# Shaping a minibinder for a bacterial DUF3996 protein

We start with an 81-residue minibinder, three helices and a short strand, lying across the strands of a bacterial DUF3996 domain-containing protein.

Here is the target: MKKAAIILILLGSLAGLSFGESNHNIGLGLIVGEPTGVSFKLWSKQAVAFDAAAAWSLVGGEYFQVHGDFLLHNFNLFKVETGRMSLFYGAGARLKFAENATGGAETIFSLRVPVGLAYEFEKTPIELFLEIVPMLDLVPATELQLAGAVGFRYYF

And our starting design: DDDDFDDVFGLFADAFALFRELADRYGDDNNFFYTRIKVGDDDDDDDRRAGAIRLFLEFASVVLELAIDDYGEEKLAELLA

Co-folded model of the target and the binder:
């Protein structure tokens, strides 16, 4: 019940965002790696964005994870003739729900410090990205992880 | 020519190669997209946890300094408020 309500709230929020701006501030797409699933990005200001992703298992063991990040971008490090290239970096958090080796449920909470590259095409509202993420697991145990992912997003 | 996309793809490939080198050098897992980073004394769980936290805070400090260099302290405070 509460999970369905959360999903409806998120869907309603996305619908609300879809109405407004003609400046392509909202991106939806795919991310491959850690995690592998759907990806979302919302530009708040010219160089400031929030991102989120959700991943779930369709085969194998049950698992689901979500993360969210606050991102800053530097557009002055790379020169490309078309489009726009940036270095992005920020901070965020992750919740991962997975089946442990004994068949029980495990919840992992992590802090994230993503760093990556983004390329925005000039003539289409598509972004390609790659991220490298140090993560600190805090629950159930303290561990440092390094994750990588690539993906793309289409902006509305 | 030109293959502007090839230049961008090259940069992405270099970044992923850096990730793989870091994972191979400092990681202890065979997963292609993530690894636990080896820190501290393996025989001392408290030392390992402290090392993990300290190294993570060093990464966070580097990112914070990038943000200060790019935006300045006052602008960051306004963005985060």
């Amino acid at each position: 019940m509460k999970k369905a309500a959360i999903i409806l709230i998120l869907l309603g929020s996305l619908a609300g965002l879809s109405f407004g701006e003609s400046n392509h501030n909202i991106g939806l797409g795919l991310i491959v790696g850690e995690p592998t699933g759907v990806s979302f990005k919302l530009w708040s200001k010219q160089a400031v964005a929030f991102d989120a992703a959700a991943a779930w298992s369709l085969v194998g063991g049950e698992y689901f994870q979500v993360h969210g990040d606050f991102l800053l971008h530097n557009f002055n490090l790379f020169k490309v003739e078309t489009g726009r290239m940036s270095l992005f970096y920020g901070a965020g958090a992750r919740l991962k729900f997975a089946e442990n080796a004994t068949g029980g449920a495990e919840t992992i909470f992590s802090l994230r410090v993503p760093v990556g590259l983004a390329y925005e095409f000039e003539k289409t509202p598509i972004e390609l990205f790659l991220e490298i993420v140090p993560m600190l697991d805090l629950v159930p145990a303290t561990e440092l992880q390094l994750a990588g992912a690539v993906g793309f997003r289409y902006y509305f | 020519d030109d293959d502007d996309f090839d230049d961008v793809f090259g940069l992405f490939a270099d970044a992923f190669a850096l990730f793989r080198e870091l994972a191979d050098r400092y990681g202890d897992d065979n997963n292609f997209f993530y690894t636990r980073i080896k820190v501290g004394d393996d025989d001392d769980d408290d030392d390992r946890r402290a090392g993990a936290i300290r190294l993570f805070l060093e990464f966070a400090s580097v990112v914070l300094e990038l943000a200060i260099d790019d935006y300045g302290e006052e602008k960051l405070a306004e963005l985060l408020a």

The binder's helices press F12, F19 and F56 onto a largely hydrophobic surface, while its F33, T35 and I37 form backbone hydrogen bonds with target G148, L146 and L144. All structures and binding effects here are computed, not measured, and may be mistaken. Each design modifies the current lead, our best so far, and residues are the binder's unless I assign them to the target.

## 1. F19→T and L80→I

F19 rests on target I132, L146, A147 and G148, and L80 on target F70. With F19→T and L80→I, predicted binding comes out weaker than for the starting design. No reliable pose emerges, so lost hydrophobic coverage is only a guess.

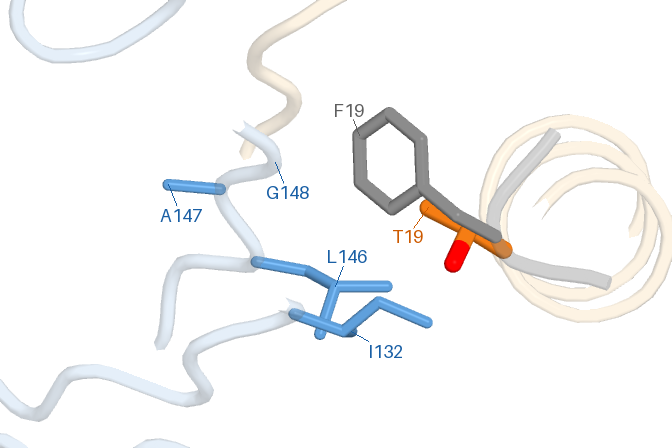
F19→T beside target I132 and L146–G148, with the old side chain gray, the new one orange and target residues blue. Here and below, any dashes link polar atoms that lie close in one sampled model; the text follows the consensus of the predictions, so the two can differ.

## 2. A52→Y and V63→R

In the second helix, A52 touches target L144, and V63 target Y89 and V113. After A52→Y and V63→R, we expect a loss in affinity. Both reach further: tyrosine to target T142 and E143, arginine to target G90 and V115, with hydrogen bonds to the target backbone. Burying a charge may cost more than those contacts repay.

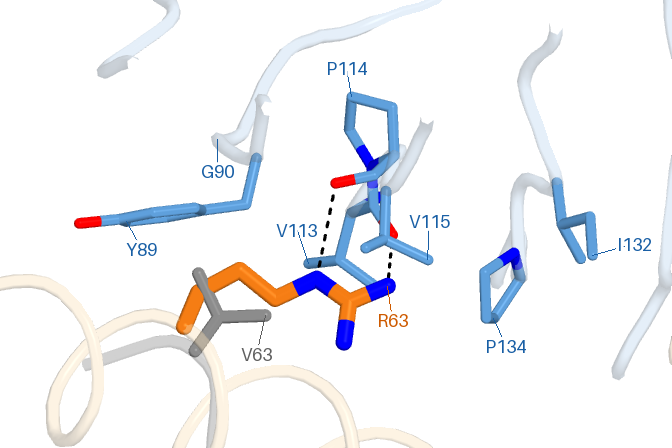
V63→R among target Y89, G90, V113, P114 and V115.

## 3. L11→I and F56→N

L11 meets target F78 and M85, while F56 fills a patch including target L111, V113 and P134. The pair L11→I and F56→N is predicted to be unfavorable. Isoleucine keeps its partners, but asparagine retains only target L136 and L144, probably being too small and polar for this patch.

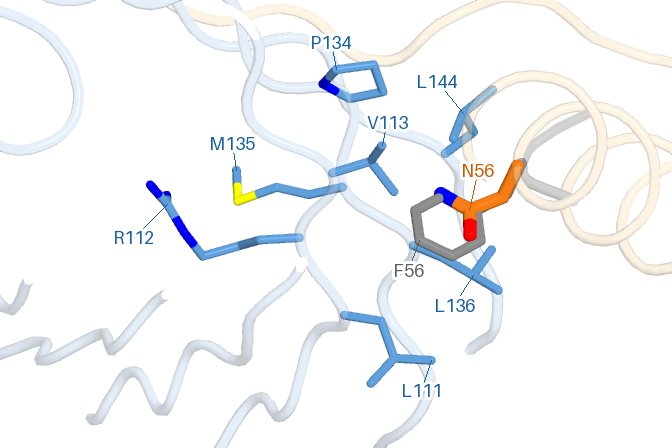
F56→N facing target L111, V113, P134, L136 and L144.

## 4. R36→A and V39→F

On the strand, R36 forms a salt bridge with target E143; loop residue V39 grazes target L144. Swapping in R36→A and V39→F is expected to leave a weaker binder. Losing the charge pair could matter, but the pose is too uncertain to tell.

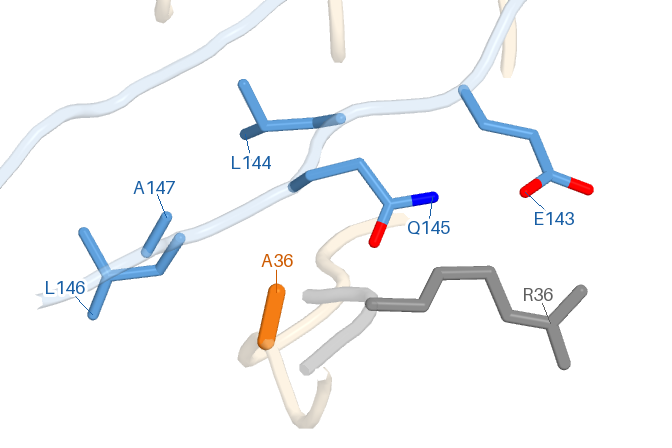
R36→A laid onto the earlier pose, beside target E143–A147.

## 5. V8→P and Y71→F

In the first helix, V8 touches target M85 and Y119; in the second, Y71 touches target L72 and hydrogen-bonds to the backbone of target H73. The variant with V8→P and Y71→F has higher predicted affinity and becomes the current lead.

P8 now meets target V80 and Y119, and F71 target A47 and L72. F5 gains target V80 and E81, and D6 pairs backbones with target K79. Proline may organize the preceding loop, and phenylalanine may suit its nonpolar neighbors, but we cannot divide the credit.

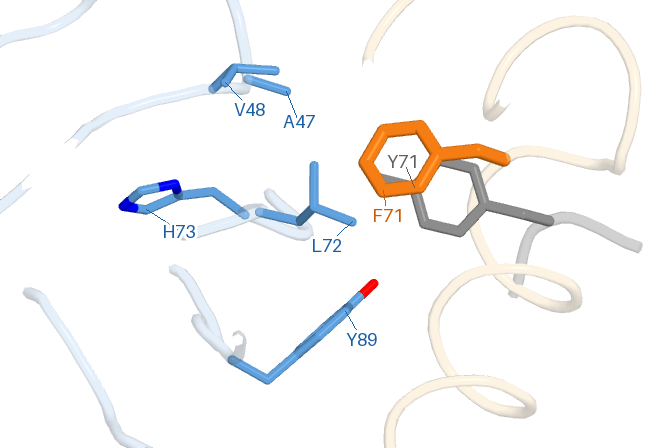
Y71→F near target A47, L72 and H73.

## 6. A52→F and L55→A

A52 and L55 both lean on target L144, with A52 also touching target E143. With A52→F and L55→A, modelled binding comes out far weaker than for the current lead. Phenylalanine adds target T142, alanine scarcely reaches target L144, and the binder shifts. Perhaps bulk at one position cannot replace packing at the other.

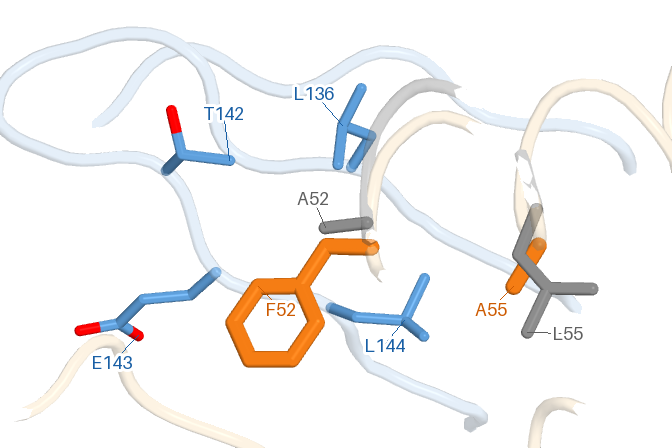
A52→F and L55→A around target L136 and T142–L144.

## 7. F9→M and F19→L

F9 touches target L128, and F19 spans target I132 and L146–G148. After F9→M and F19→L, the binder shows a large computed loss in affinity. Methionine keeps its partner, but leucine loses target L146 and A147, and the N-terminal loop's new contacts disappear. This surface may need a broad aromatic ring.

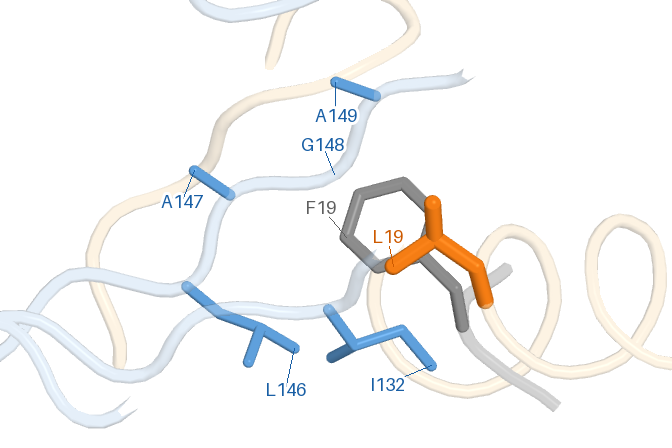
F19→L against target I132 and L146–A149.

## 8. T35→V and V63→I

T35 pairs backbones with target L146, and V63 sits on target Y89 and V113. Together, T35→V and V63→I are predicted to be unfavorable. Valine keeps the hydrogen bond and adds packing, while isoleucine gains target V115. A52 loses target E143, but the contacts offer no clear explanation.

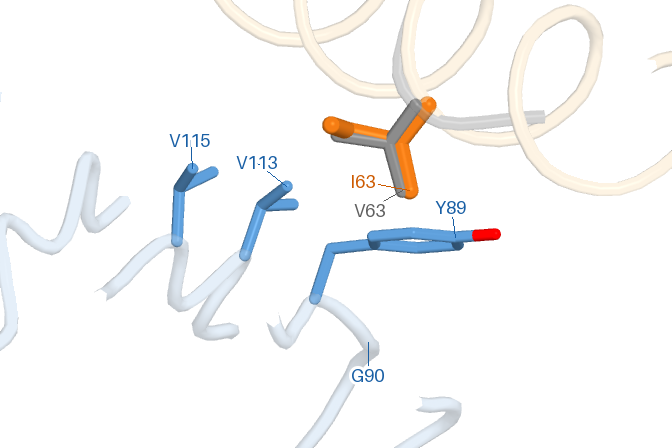
V63→I beside target Y89, G90, V113 and V115.

## 9. D6→E

Loop residue D6 hydrogen-bonds to the backbone of target K79. Swapping in D6→E is expected to leave about as good a binder, so the current lead stays. Glutamate preserves both charge and bonding, which probably explains the tie.

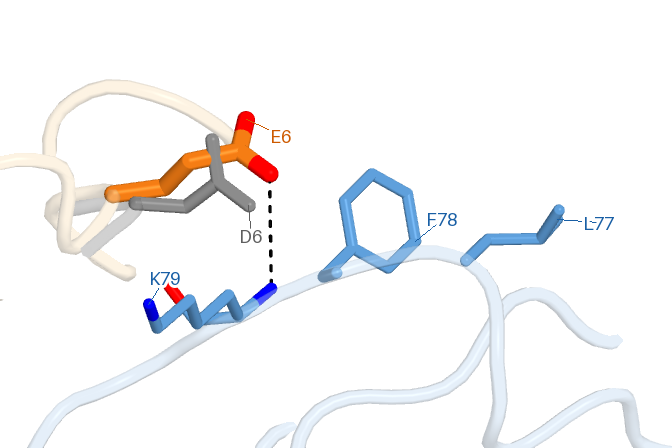
D6→E alongside target L77, F78 and K79.

## 10. R36→W and F71→A

R36 pairs with target E143, and F71 covers target A47 and L72. The variant with R36→W and F71→A has far lower predicted affinity. Without a trustworthy pose, we can only suspect the combined loss of a salt bridge and a hydrophobic anchor.

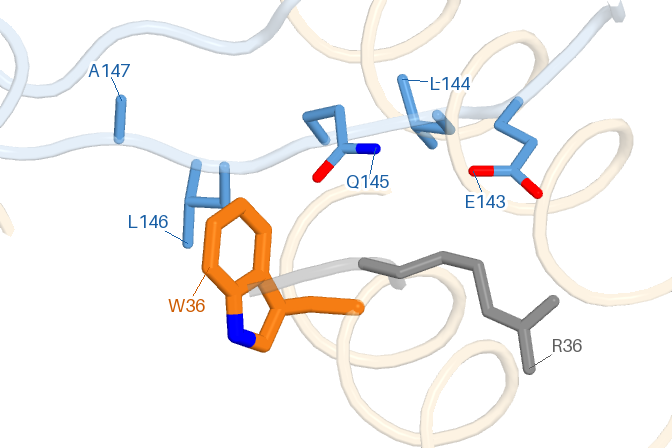
R36→W laid onto the earlier pose, near target E143–A147.

## 11. P8→V and R48→D

P8 contacts target V80 and Y119, while R48, in the second helix, brushes target E143. With P8→V and R48→D, predicted binding comes out weaker. Valine trades target V80 for M85, F5 and D6 lose their recent contacts, and aspartate finds no steady partner. Loop rearrangement or repulsion from target E143 could contribute.

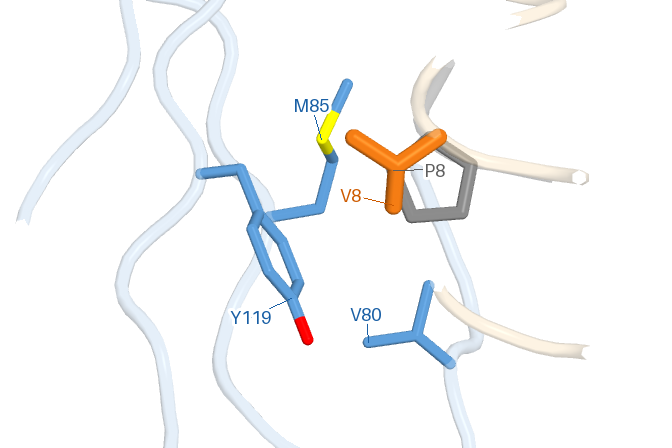
P8→V among target V80, M85 and Y119.

## 12. D6→E and Y34→H

D6 bonds to target K79, and strand residue Y34 lies against target E34 and A147. After D6→E and Y34→H, we see a predicted gain in affinity, and both mutations enter the current lead.

Glutamate adds packing against target F78, while histidine keeps tyrosine's partners. Since D6→E alone made little difference, the benefit probably comes from histidine or the combination, although the contacts do not show how.

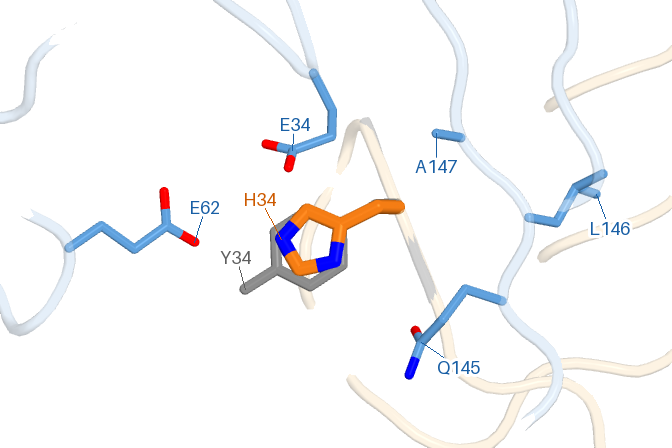
Y34→H near target E34, Q145 and A147.

## 13. D4→L and A60→V

Loop residue D4 only skims target K79, as helical A60 does target V113. D4→L with A60→V has essentially no predicted effect, and neither is kept. Both positions remain marginal, so the added hydrophobic surface probably goes unused.

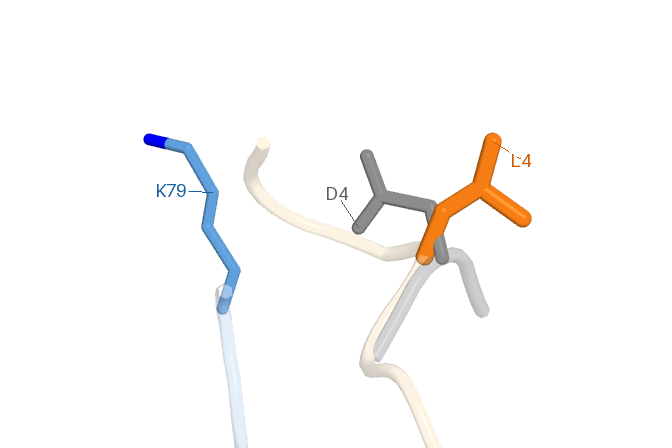
D4→L near target K79.

## 14. I37→L

Just past the strand, I37 pairs backbones with target L144 and nestles against target L144 and L146. Swapping in I37→L leaves a predicted binder of about equal strength, and isoleucine stays. Leucine reproduces those contacts, suggesting either shape fits.

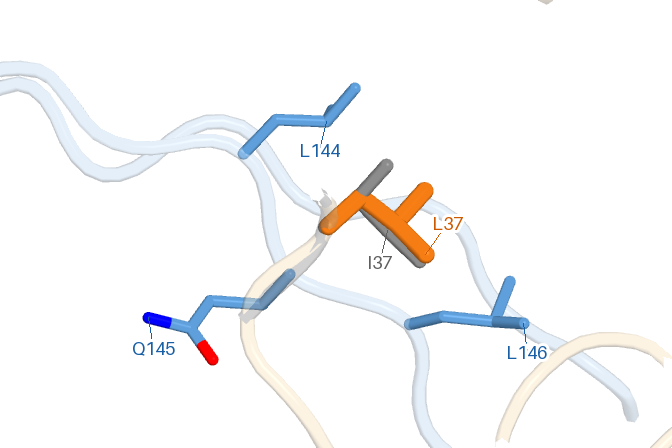
I37→L against target L144–L146.

## 15. E21→L

E21, in the first helix, has no lasting target contact. Variant E21→L has similar computed affinity and is not adopted. Leucine finds no partner either, presumably because it lies outside the interface.

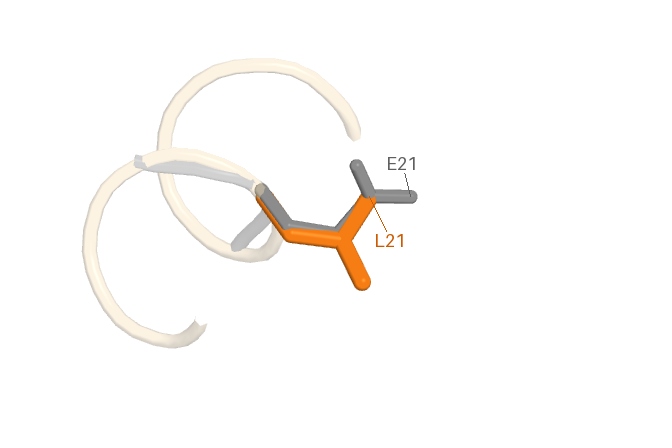
E21→L, with no target residue close enough to draw.

## 16. P8→V and A67→I

P8 sits against target V80 and Y119; A67, in the second helix, hardly reaches target L72 and Y89. With P8→V and A67→I, predicted binding comes out far weaker. Isoleucine now engages both neighbors, but valine again moves to target M85, and F5 loses target K79–E81. This fits a role for proline in positioning the loop, though isoleucine might also crowd its site.

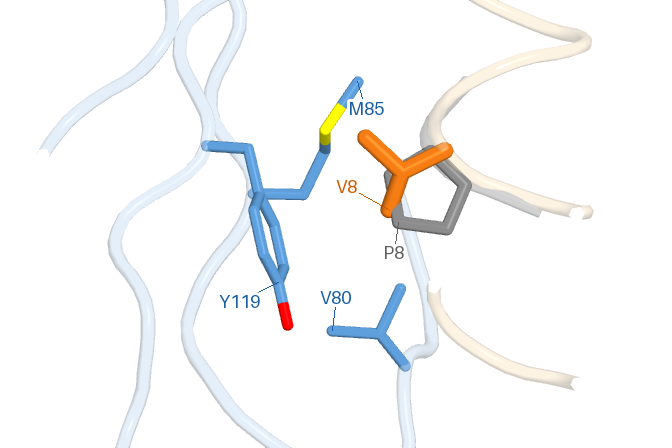
P8→V beside target V80, M85 and Y119.

## 17. F12→N and R36→Y

F12 nestles among target M85, L117–Y119 and L128–L130, and R36 pairs with target E143. After F12→N and R36→Y, we expect a large loss in affinity. Asparagine holds no steady contact, and tyrosine touches target E143 and Q145 without a salt bridge. Both the vacated hydrophobic patch and the missing charge plausibly contribute.

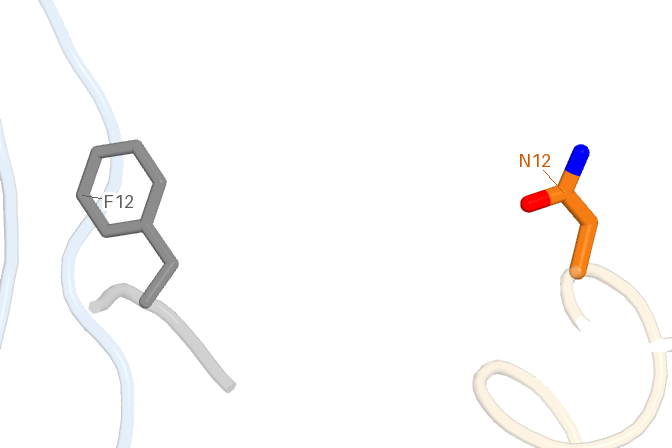
F12→N, with the old binder laid onto the new pose and no target residue close enough to draw.

## 18. D1→G

D1, at the N-terminus, makes no persistent target contact. D1→G is predicted to be favorable and joins the current lead. Glycine has no steady partner either, although distant I53 gains target L136. Removing a charge from this acidic tail might help, but the contacts leave the cause unclear.

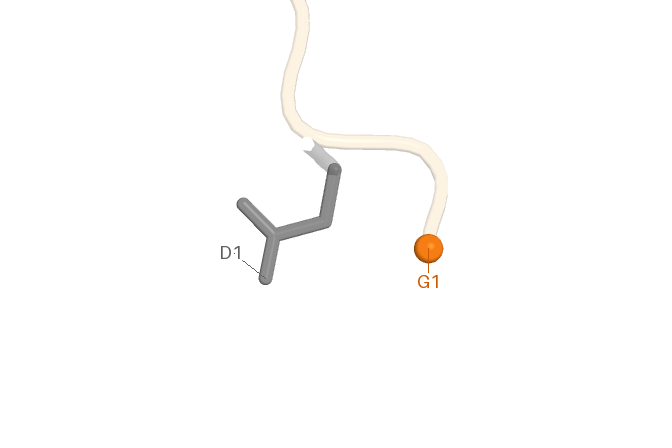
D1→G, with the old binder laid onto the new pose and no target residue near enough to show.

## 19. I37→L

I37 still holds target L144 and L146. Swapping I37→L into this lead is expected to leave a comparable binder, so we keep isoleucine. Leucine preserves the packing and backbone bond, and V63 picks up target G90. Again, either isomer seems to fit.

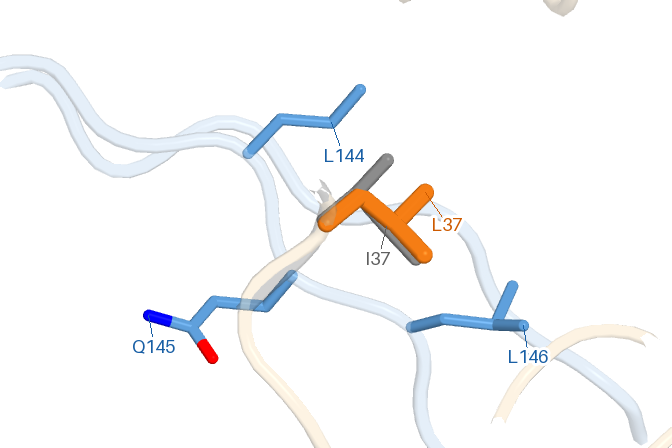
I37→L beside target L144–L146.

## What this target wants

Our best design overall is: GDDDFEDPFGLFADAFALFRELADRYGDDNNFFHTRIKVGDDDDDDDRRAGAIRLFLEFASVVLELAIDDFGEEKLAELLA

It carries D1→G, D6→E, V8→P, Y34→H and Y71→F. Its interface is confidently modelled, and its predicted binding is far better than at the start.

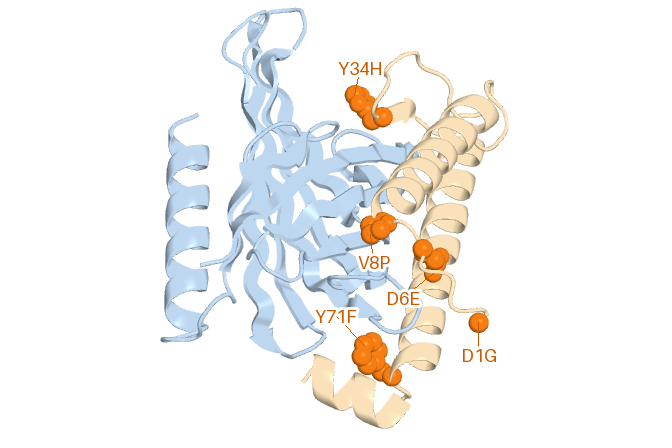
The final complex, with the target pale blue, the binder pale orange and the mutated side chains as orange spheres.

The predictions favor large aromatic side chains on the target's hydrophobic strands: F12 near target Y119 and L130, F19 over target I132 and L146, and F56 near target P134, supported by L55 and F71. They favor backbone pairing along target L144–G148, with histidine at binder position 34, arginine at 36 facing target E143, and isoleucine or leucine at 37. Near the N-terminus, they prefer glycine first, either acidic residue at 6, and proline at 8, with the loop lying along target K79–E81.

They disfavor designs that shrink the aromatic anchors or make them polar, remove R36, or enlarge A52, V63 or A67. Those warnings come from paired mutations, so individual blame is uncertain, but extra contacts alone do not ensure better predicted binding.